# Supplementary Note: Interface mutations in a nanobody against a PqqD family chaperone

The target is a lasso peptide biosynthesis chaperone of the PqqD family from *Streptomyces*. Its binding site poses a mixed chemical problem. A strand running from Arg27 to Leu31 offers backbone groups for pairing, together with the exposed rings of Tyr28 and Trp29. Beside it lie a greasy patch on a helix (Ala73, Leu74, Leu78) and a second strand where acidic Asp17 sits next to Met18 and Ile19. A binder must bury the nonpolar surface without leaving polar groups unsatisfied.

The binder is a nanobody, numbered sequentially along the chain shown. In the starting model, its CDR2 lay over Asp17, Met18 and Ile19, while its CDR3 ran along the Arg27–Leu31 strand. All structures and outcomes here were computed by a structure prediction model; no binding was measured in an assay.

Target sequence: MSLVLSPGILTTGTGTDMILLDERRGRYWCLNTTATLTLRALLGGATPERAVLILIQRYPEISAQRAEHDVTALLESLCTARLVTQT

Starting nanobody: QVQLVESGGGLVQAGGSLRLSCAASGATFSINAMTWFRQAPGKEREFVAAVLWSSGSATYLPSVKGRFTISRDNAKNTVYLQMSSLKPEDTAVYYCGGTKYGYSYLTDSPDYWGQGTQVTVSS

Here is the predicted structure of the unmutated complex.
Amino acid sequence: MSLVLSPGILTTGTGTDMILLDERRGRYWCLNTTATLTLRALLGGATPERAVLILIQRYPEISAQRAEHDVTALLESLCTARLVTQT
Amino acid sequence: QVQLVESGGGLVQAGGSLRLSCAASGATFSINAMTWFRQAPGKEREFVAAVLWSSGSATYLPSVKGRFTISRDNAKNTVYLQMSSLKPEDTAVYYCGGTKYGYSYLTDSPDYWGQGTQVTVSS
């Protein structure tokens, strides 16, 4: 399963921070550092399980359970806000 | 607690320029992003621009892109909105917003708001 940005969603930021903008609604979302890393991994083709591994490798203080929760919650929020779609 | 104070609004002719300032004080280390919104009479408040505090990366409402520039001065805890090629349609109260770091992974509205500064563009 691939994850892509929904039509009309623009991004800006670095490898460690990101803003998403929905031009049609005029709404924005700021991602913190871990959310940014997670979303970039998913957009690059990583599975949610792979994104968890990337998080805990980069931030060893995060437990696997916490990282799994955070990845799942982020993906749900992105889908609910229609910021991403699965292909 | 973060307090935001806007300044720099005023009356300007179409095609003119203004620079808005938003000075932040208090627990400013908690700020993830700074934003500008605007609200014209009888309309809903709309997003104008945002800048990420740490990186300086910015995004803009399409109708202002190329005319407005958001920037920051981390030493002064201040965000600017440089507005050029102003149009009567840009007339509004401009609000500064601040979004804090925290437990949010994804946030879509400021935690802190300023009082607003009026911008009036005459034709």

Each design was compared with the best one so far, called the parent.

## L52V and S109I

The complex formed by the target and the binder bearing L52V and S109I was predicted to be looser than with the parent, here the starting nanobody. In the parent, CDR2 residue Leu52 packed against the target's Asp17, Met18 and Ile19, and CDR3 residue Ser109 lay near Tyr28. The mutant's placement was too uncertain for its contacts to be read. Valine is shorter than leucine and may have filled the CDR2 contact less well, but the two mutations cannot be separated. The parent was retained.

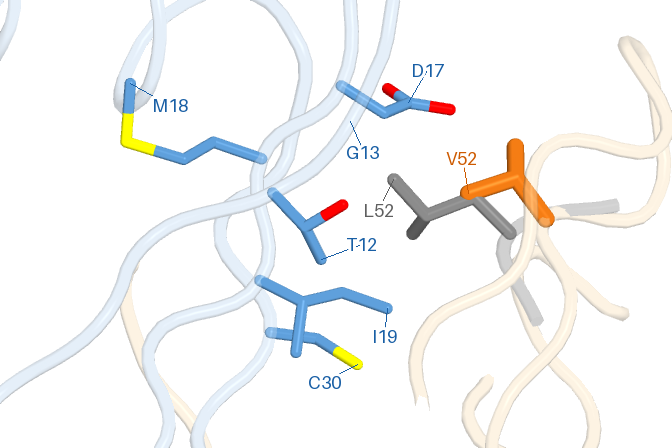
Close-up of L52V, with the old side chain in gray, the new one in orange and target residues Thr12, Gly13, Asp17, Met18, Ile19 and Cys30 in blue. Each close-up shows one of several predicted models, with close polar atoms joined by dashes; a bond that most other predictions lack is treated as absent in the text.

## S57A and D108S

For S57A with D108S, the prediction was a probably tighter complex than the parent's. In CDR2, Ala57 kept the packing of Ser57 on the target's Gly13. In CDR3, Asp108 had formed a salt bridge with Arg27 and packed on Trp29; Ser108 kept only the packing. The contacts therefore do not explain the gain. One possibility is that burying a charged side chain cost more than its salt bridge returned. This design became the parent.

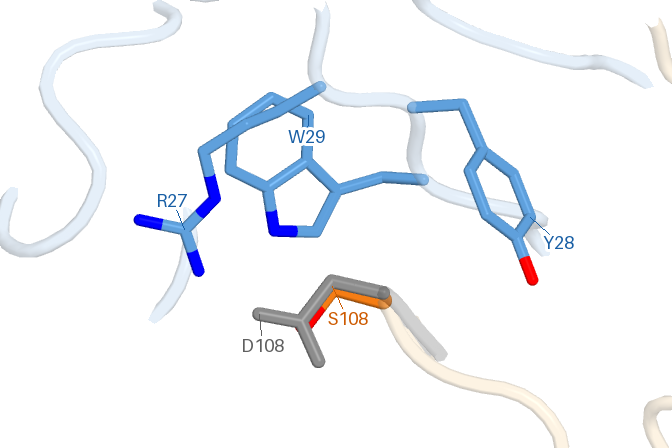
Close-up of D108S, with target residues Arg27, Tyr28 and Trp29.

## T107M

What the T107M variant did to predicted binding, relative to the parent, was reduce it. Thr107, in CDR3, paired backbone to backbone with the target's Cys30, and Met107 preserved that pairing. Binder residues Phe47 and Thr59 even gained packing on Gly26 and Thr12, so the contacts do not account for the loss. Methionine lacks threonine's compactness and polarity, which may matter here. The parent was unchanged.

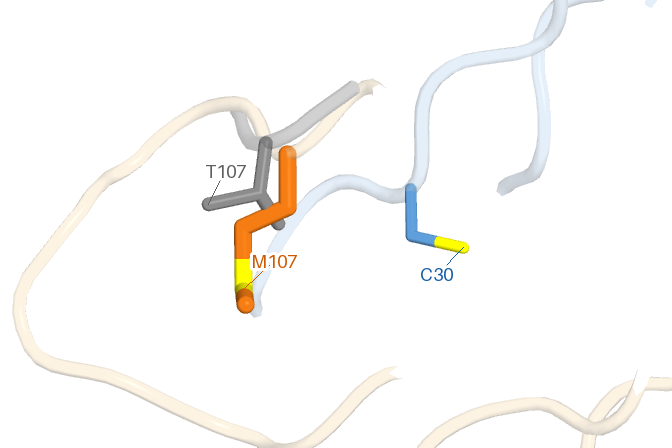
Close-up of T107M, with target residue Cys30.

## T99E, Y101E and S104R

The complex formed by the target and the binder bearing T99E, Y101E and S104R, all in CDR3, was predicted to be tighter than with the parent. Glu99 kept the hydrogen bond that Thr99 had made to the target's Tyr28 and added packing on Tyr28 and Cys30. Glu101 hydrogen-bonded to Thr33, including its backbone, where Tyr101 had made no lasting contact. Arg104 gained a hydrogen bond to Asn32 through its own backbone. Binder residue Ser54 lost its bond to Asp17. The new polar contacts plausibly outweighed that loss, though no single mutation can be credited. This design became the parent.

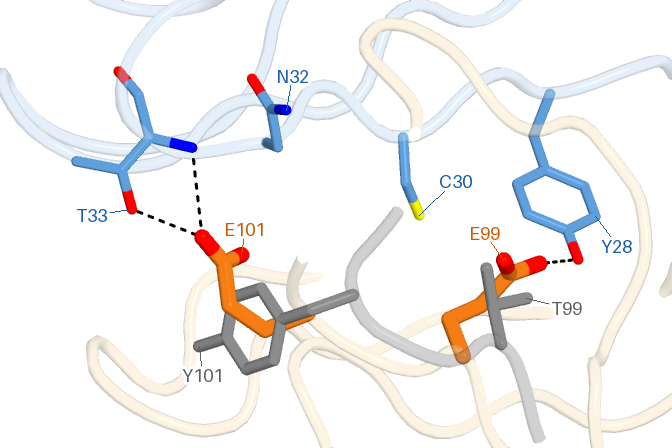
Close-up of T99E and Y101E, with target residues Tyr28, Cys30, Asn32 and Thr33.

## Y105V

Y105V was predicted to be probably indistinguishable from the parent. CDR3 residue Tyr105 paired with the target's Asn32 through its backbone, hydrogen-bonded to Asp70, and packed on Asp70 and Ala73. Val105 kept the pairing and the packing, lost the bond to Asp70, and reached Leu74. Added nonpolar contact may have offset the lost hydrogen bond. Tyr105 stayed in the parent.

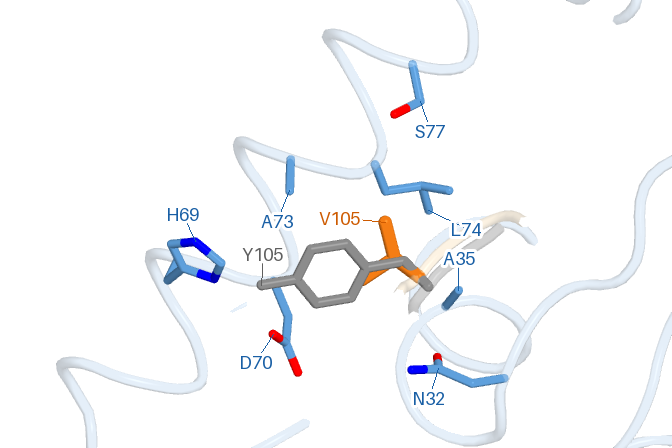
Close-up of Y105V, with target residues Asn32, Ala35, His69, Asp70, Ala73, Leu74 and Ser77.

## E99Y and L106F

What the E99Y and L106F variant did to predicted binding, relative to the parent, was reduce it severely. Glu99 had bonded to the target's Tyr28 and packed on Tyr28 and Cys30. Leu106, also in CDR3, had packed into the pocket formed by Trp29, Leu31, Ser77 and Leu78. No reliable arrangement of the mutant emerged. Phenylalanine is nonpolar like leucine but larger and more rigid, so it may not have fitted; the loss of Glu99 could equally have contributed. The parent was kept.

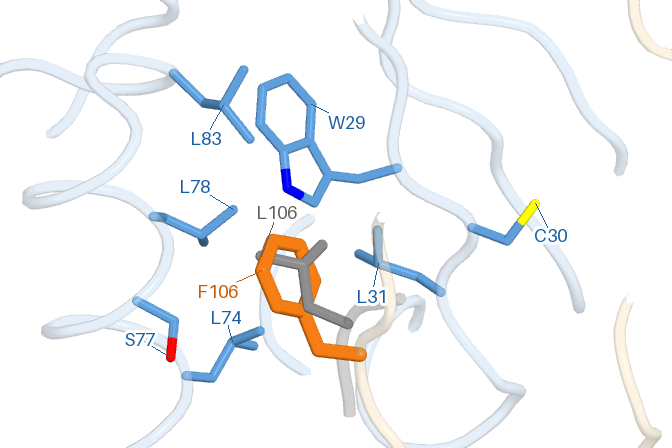
Close-up of L106F, with target residues Trp29, Cys30, Leu31, Leu74, Ser77, Leu78 and Leu83.

## A57M and L106Q

The complex formed by the target and the binder bearing A57M and L106Q was predicted to be far looser than with the parent. Ala57 sat lightly against the target's Thr12 and Gly13, while Leu106 filled the nonpolar pocket beside Trp29. The mutant's position could not be trusted. Glutamine would bring a polar amide into that pocket, a likely penalty, but the bulk of Met57 may also have hurt. The parent stood.

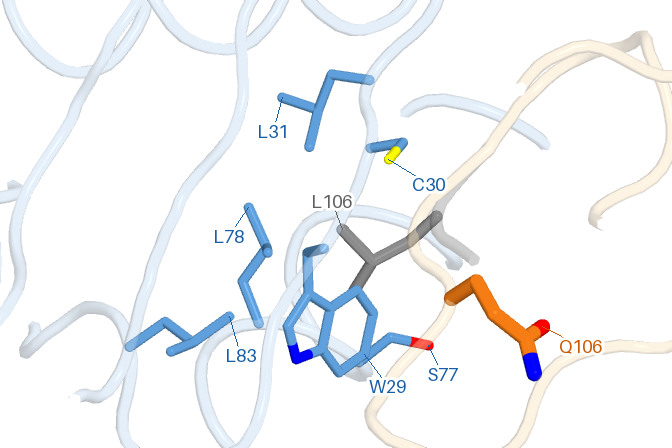
Close-up of L106Q, with target residues Trp29, Cys30, Leu31, Ser77, Leu78 and Leu83.

## L52H

For L52H, the prediction was a probably much looser complex than the parent's. Leu52 packed on the target's Asp17, Met18 and Ile19; for His52 no dependable placement was obtained. As the only change, it isolates the position: a polar imidazole is probably a poor substitute for leucine against Met18 and Ile19. Leu52 was retained.

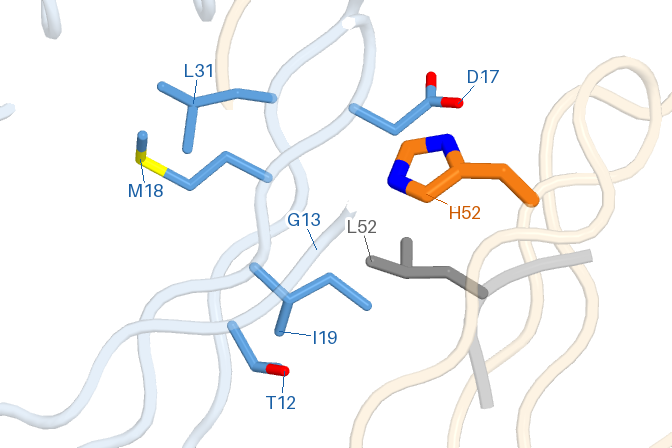
Close-up of L52H, with target residues Thr12, Gly13, Asp17, Met18, Ile19 and Leu31.

## L52H and T107F

What the L52H and T107F variant did to predicted binding, relative to the parent, was reduce it greatly. The parent's Leu52 packed on the target's Asp17, Met18 and Ile19, and its Thr107 paired with Cys30. The mutant's contacts were again unreadable. L52H had been strongly unfavorable alone, which could suffice here; the share due to Phe107 remains unknown. The parent did not change.

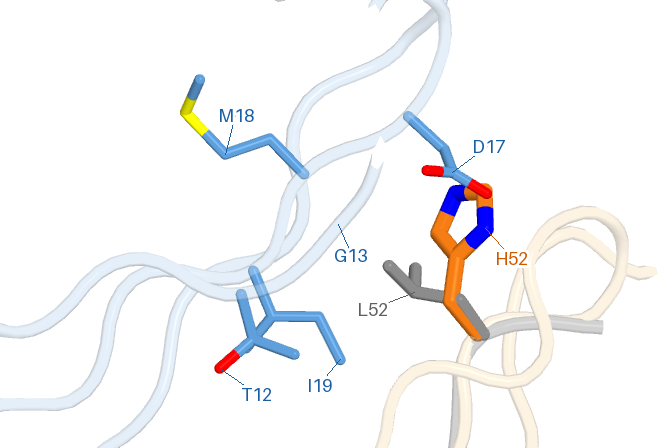
Close-up of L52H, with the variant laid onto the earlier design's pose and target residues Thr12, Gly13, Asp17, Met18 and Ile19.

## R104K, T107Q and S108T

The complex formed by the target and the binder bearing R104K, T107Q and S108T was predicted to be far looser than with the parent. Lys104 lost the backbone hydrogen bond to the target's Asn32, and Gln107 lost the backbone pairing with Cys30, while Thr108 still packed on Trp29. Gly102 and Tyr105 also released Asn32, and Glu101 lost one of its bonds to Thr33. A new backbone bond from Ala58 to Thr12 did not compensate. CDR3 had apparently come away from the strand, but which mutation caused this is unclear. The parent was kept.

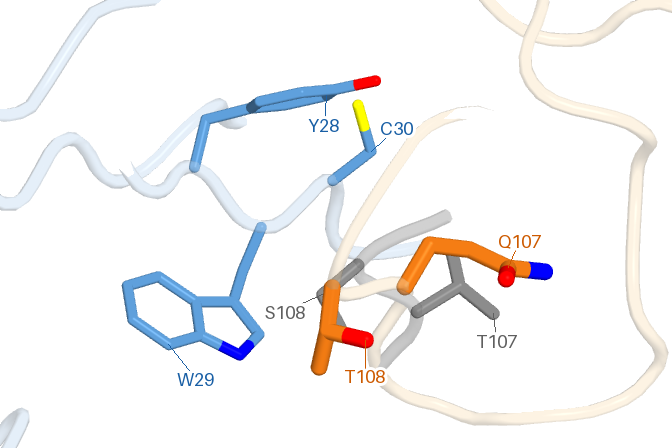
Close-up of T107Q and S108T, with target residues Tyr28, Trp29 and Cys30.

## L106G and T107S

L106G with T107S was predicted to be probably looser than the parent. Gly106 abandoned the packing that Leu106 had made on the target's Trp29, Leu31, Ser77 and Leu78, and Ser107 lost the pairing with Cys30. Bonds from Glu101 to Thr33 and from Arg104 to Asn32 disappeared too, as did Glu99's packing on Cys30; Leu52 gained packing on Cys30. An emptied nonpolar pocket is a likely contributor, though the mutations came together. The parent remained.

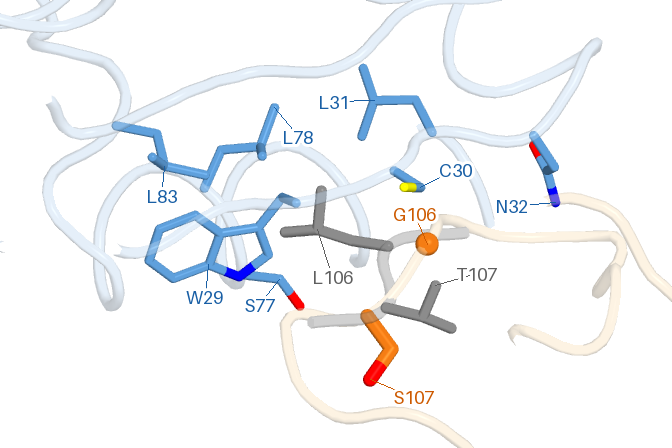
Close-up of L106G and T107S, with target residues Trp29, Cys30, Leu31, Asn32, Ser77, Leu78 and Leu83.

## Y103D

What the Y103D variant did to predicted binding, relative to the parent, was improve it. Tyr103, in CDR3, had only grazed the target's Asn32; Asp103 hydrogen-bonded to Asn32 through its backbone. Since the aspartate side chain made no listed contact, its benefit was probably indirect, perhaps because a smaller residue let the loop settle closer. This design became the parent.

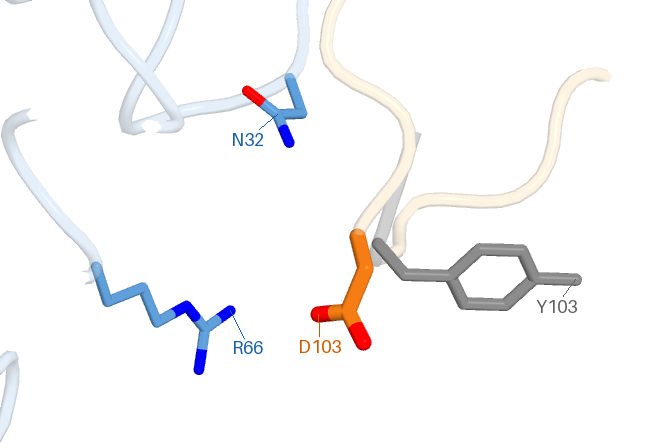
Close-up of Y103D, with target residues Asn32 and Arg66.

## R104Y

The complex formed by the target and the binder bearing R104Y was predicted to be far looser than with the parent. Arg104 had bonded to the target's Asn32 through its backbone; Tyr104 merely came near it. Elsewhere, Ser55 lost its backbone bond to Asp17, and Glu101 lost packing on Asn32 and a bond to Thr33. The bulky ring may have displaced the loop. Arg104 was retained.

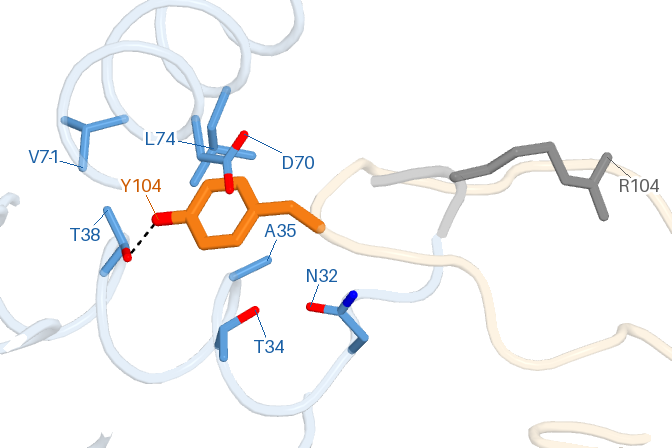
Close-up of R104Y, with the old binder laid onto the new pose and target residues Asn32, Thr34, Ala35, Thr38, Asp70, Val71 and Leu74.

## S54N, S55A and P110V

For S54N, S55A and P110V, the prediction was a probably much looser complex than the parent's. Ser55 in CDR2 had packed on the target's Thr14 and bonded to Asp17 through both backbone and side chain. Ser54 lay close to Asp17, and Pro110 in CDR3 lay close to Tyr28. The mutant could not be placed with confidence. Alanine cannot replace the serine side chain's hydrogen bond, a plausible part of the loss, but the three effects are inseparable. The parent was unchanged.

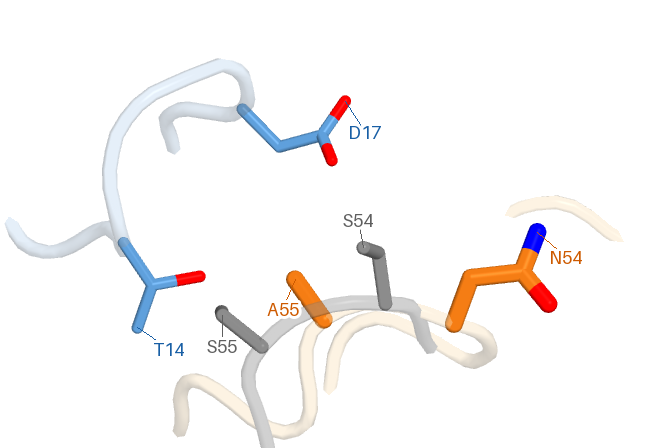
Close-up of S55A and S54N, with target residues Thr14 and Asp17.

## D103S and T107V

What the D103S and T107V variant did to predicted binding, relative to the parent, was reduce it. Ser103 kept the backbone bond to the target's Asn32, and Val107 kept the pairing with Cys30. The contacts thus offer no explanation, and neither mutation can be singled out. Asp103 and Thr107 stayed.

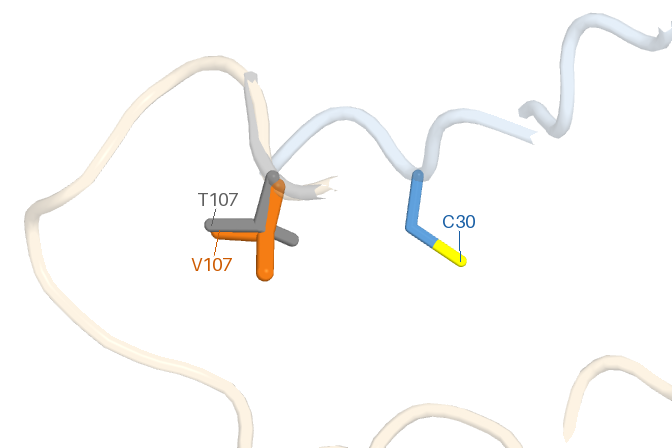
Close-up of T107V, with target residue Cys30.

## A33Y

The complex formed by the target and the binder bearing A33Y was predicted to be far looser than with the parent. Ala33, in CDR1, lay lightly against the target's Ile19 and Cys30. Tyr33 packed on both and hydrogen-bonded to the backbone of Leu31, yet Leu52 lost its packing on Met18 and Ser55 its backbone bond to Asp17. The larger side chain probably gained its own contacts by disturbing CDR2. Ala33 was kept.

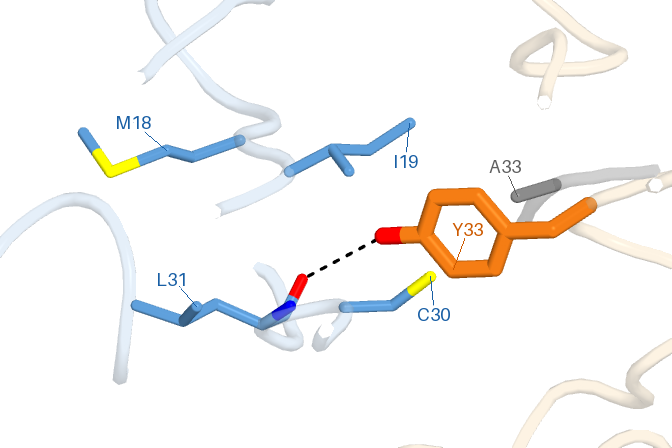
Close-up of A33Y, with target residues Met18, Ile19, Cys30 and Leu31.

## L52I and S108E

L52I with S108E was predicted to be probably much looser than the parent. Ile52 still packed on the target's Asp17, Met18 and Ile19. Ser108 had bonded to Arg27 and packed on Trp29; Glu108 formed a salt bridge with Arg27 and a hydrogen bond to Trp29. Even so, Ser55 lost its backbone bond to Asp17, and Glu101 lost packing on Asn32 and a bond to Thr33. The larger, charged Glu108 may have strained the fit, but Ile52 cannot be excluded. The parent stood.

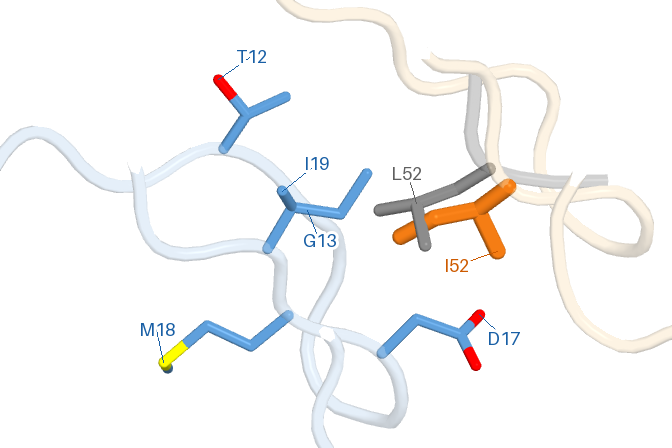
Close-up of L52I, with target residues Thr12, Gly13, Asp17, Met18 and Ile19.

## T107G

What the T107G variant did to predicted binding, relative to the parent, was reduce it greatly. Gly107 kept the backbone pairing with the target's Cys30, but Ser55 lost its backbone bond to Asp17, Asp103 its bond to Asn32, and Glu99 its packing on Tyr28. Glycine's flexibility may have loosened CDR3. Thr107 was retained.

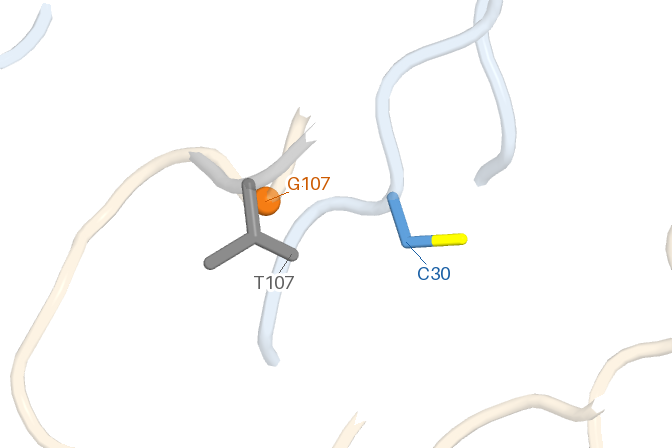
Close-up of T107G, with target residue Cys30.

## The best design

The best design overall was the one that Y103D completed. It carried S57A, T99E, Y101E, Y103D, S104R and D108S, and was predicted to bind far more tightly than the starting nanobody, with a confidently modelled interface.

Final nanobody: QVQLVESGGGLVQAGGSLRLSCAASGATFSINAMTWFRQAPGKEREFVAAVLWSSGAATYLPSVKGRFTISRDNAKNTVYLQMSSLKPEDTAVYYCGGEKEGDRYLTSSPDYWGQGTQVTVSS

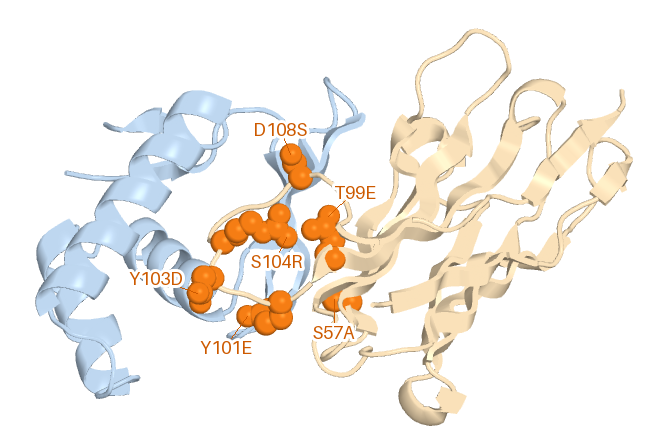
The whole final complex, with the target in pale blue, the binder in pale orange and the side chains that differ from the start as orange spheres.

## What this target wants from a binder

The predictions favor a CDR3 that stays paired with the target's Cys30 and Asn32 while filling the nonpolar pocket beside Trp29. Position 106 appears to need leucine: phenylalanine, glutamine and glycine all accompanied losses, though never alone. Position 107 favors threonine. Methionine and glycine were each unfavorable alone despite intact pairing, so the backbone bond is not sufficient.

In CDR2, leucine at 52 suits Met18 and Ile19. Histidine was clearly unfavorable; valine and isoleucine were tested only in company. Serine at 55 is worth keeping for its bonds to Asp17, and a small residue seems prudent at 57, although neither point was isolated.

Around the pocket, the predictions favor glutamate at 99 and 101, facing Tyr28 and Thr33, and arginine at 104, as a group. Aspartate at 103 improved on tyrosine by itself, while tyrosine at 104 was strongly unfavorable. Position 105 tolerates tyrosine or valine. At 108, small, uncharged serine looks preferable to an acid, even opposite Arg27, though that evidence comes from combined mutations. Alanine at 33 should stay small. More generally, a new contact is a poor bargain if it costs CDR2 its hold on Asp17 or CDR3 its hold on Asn32.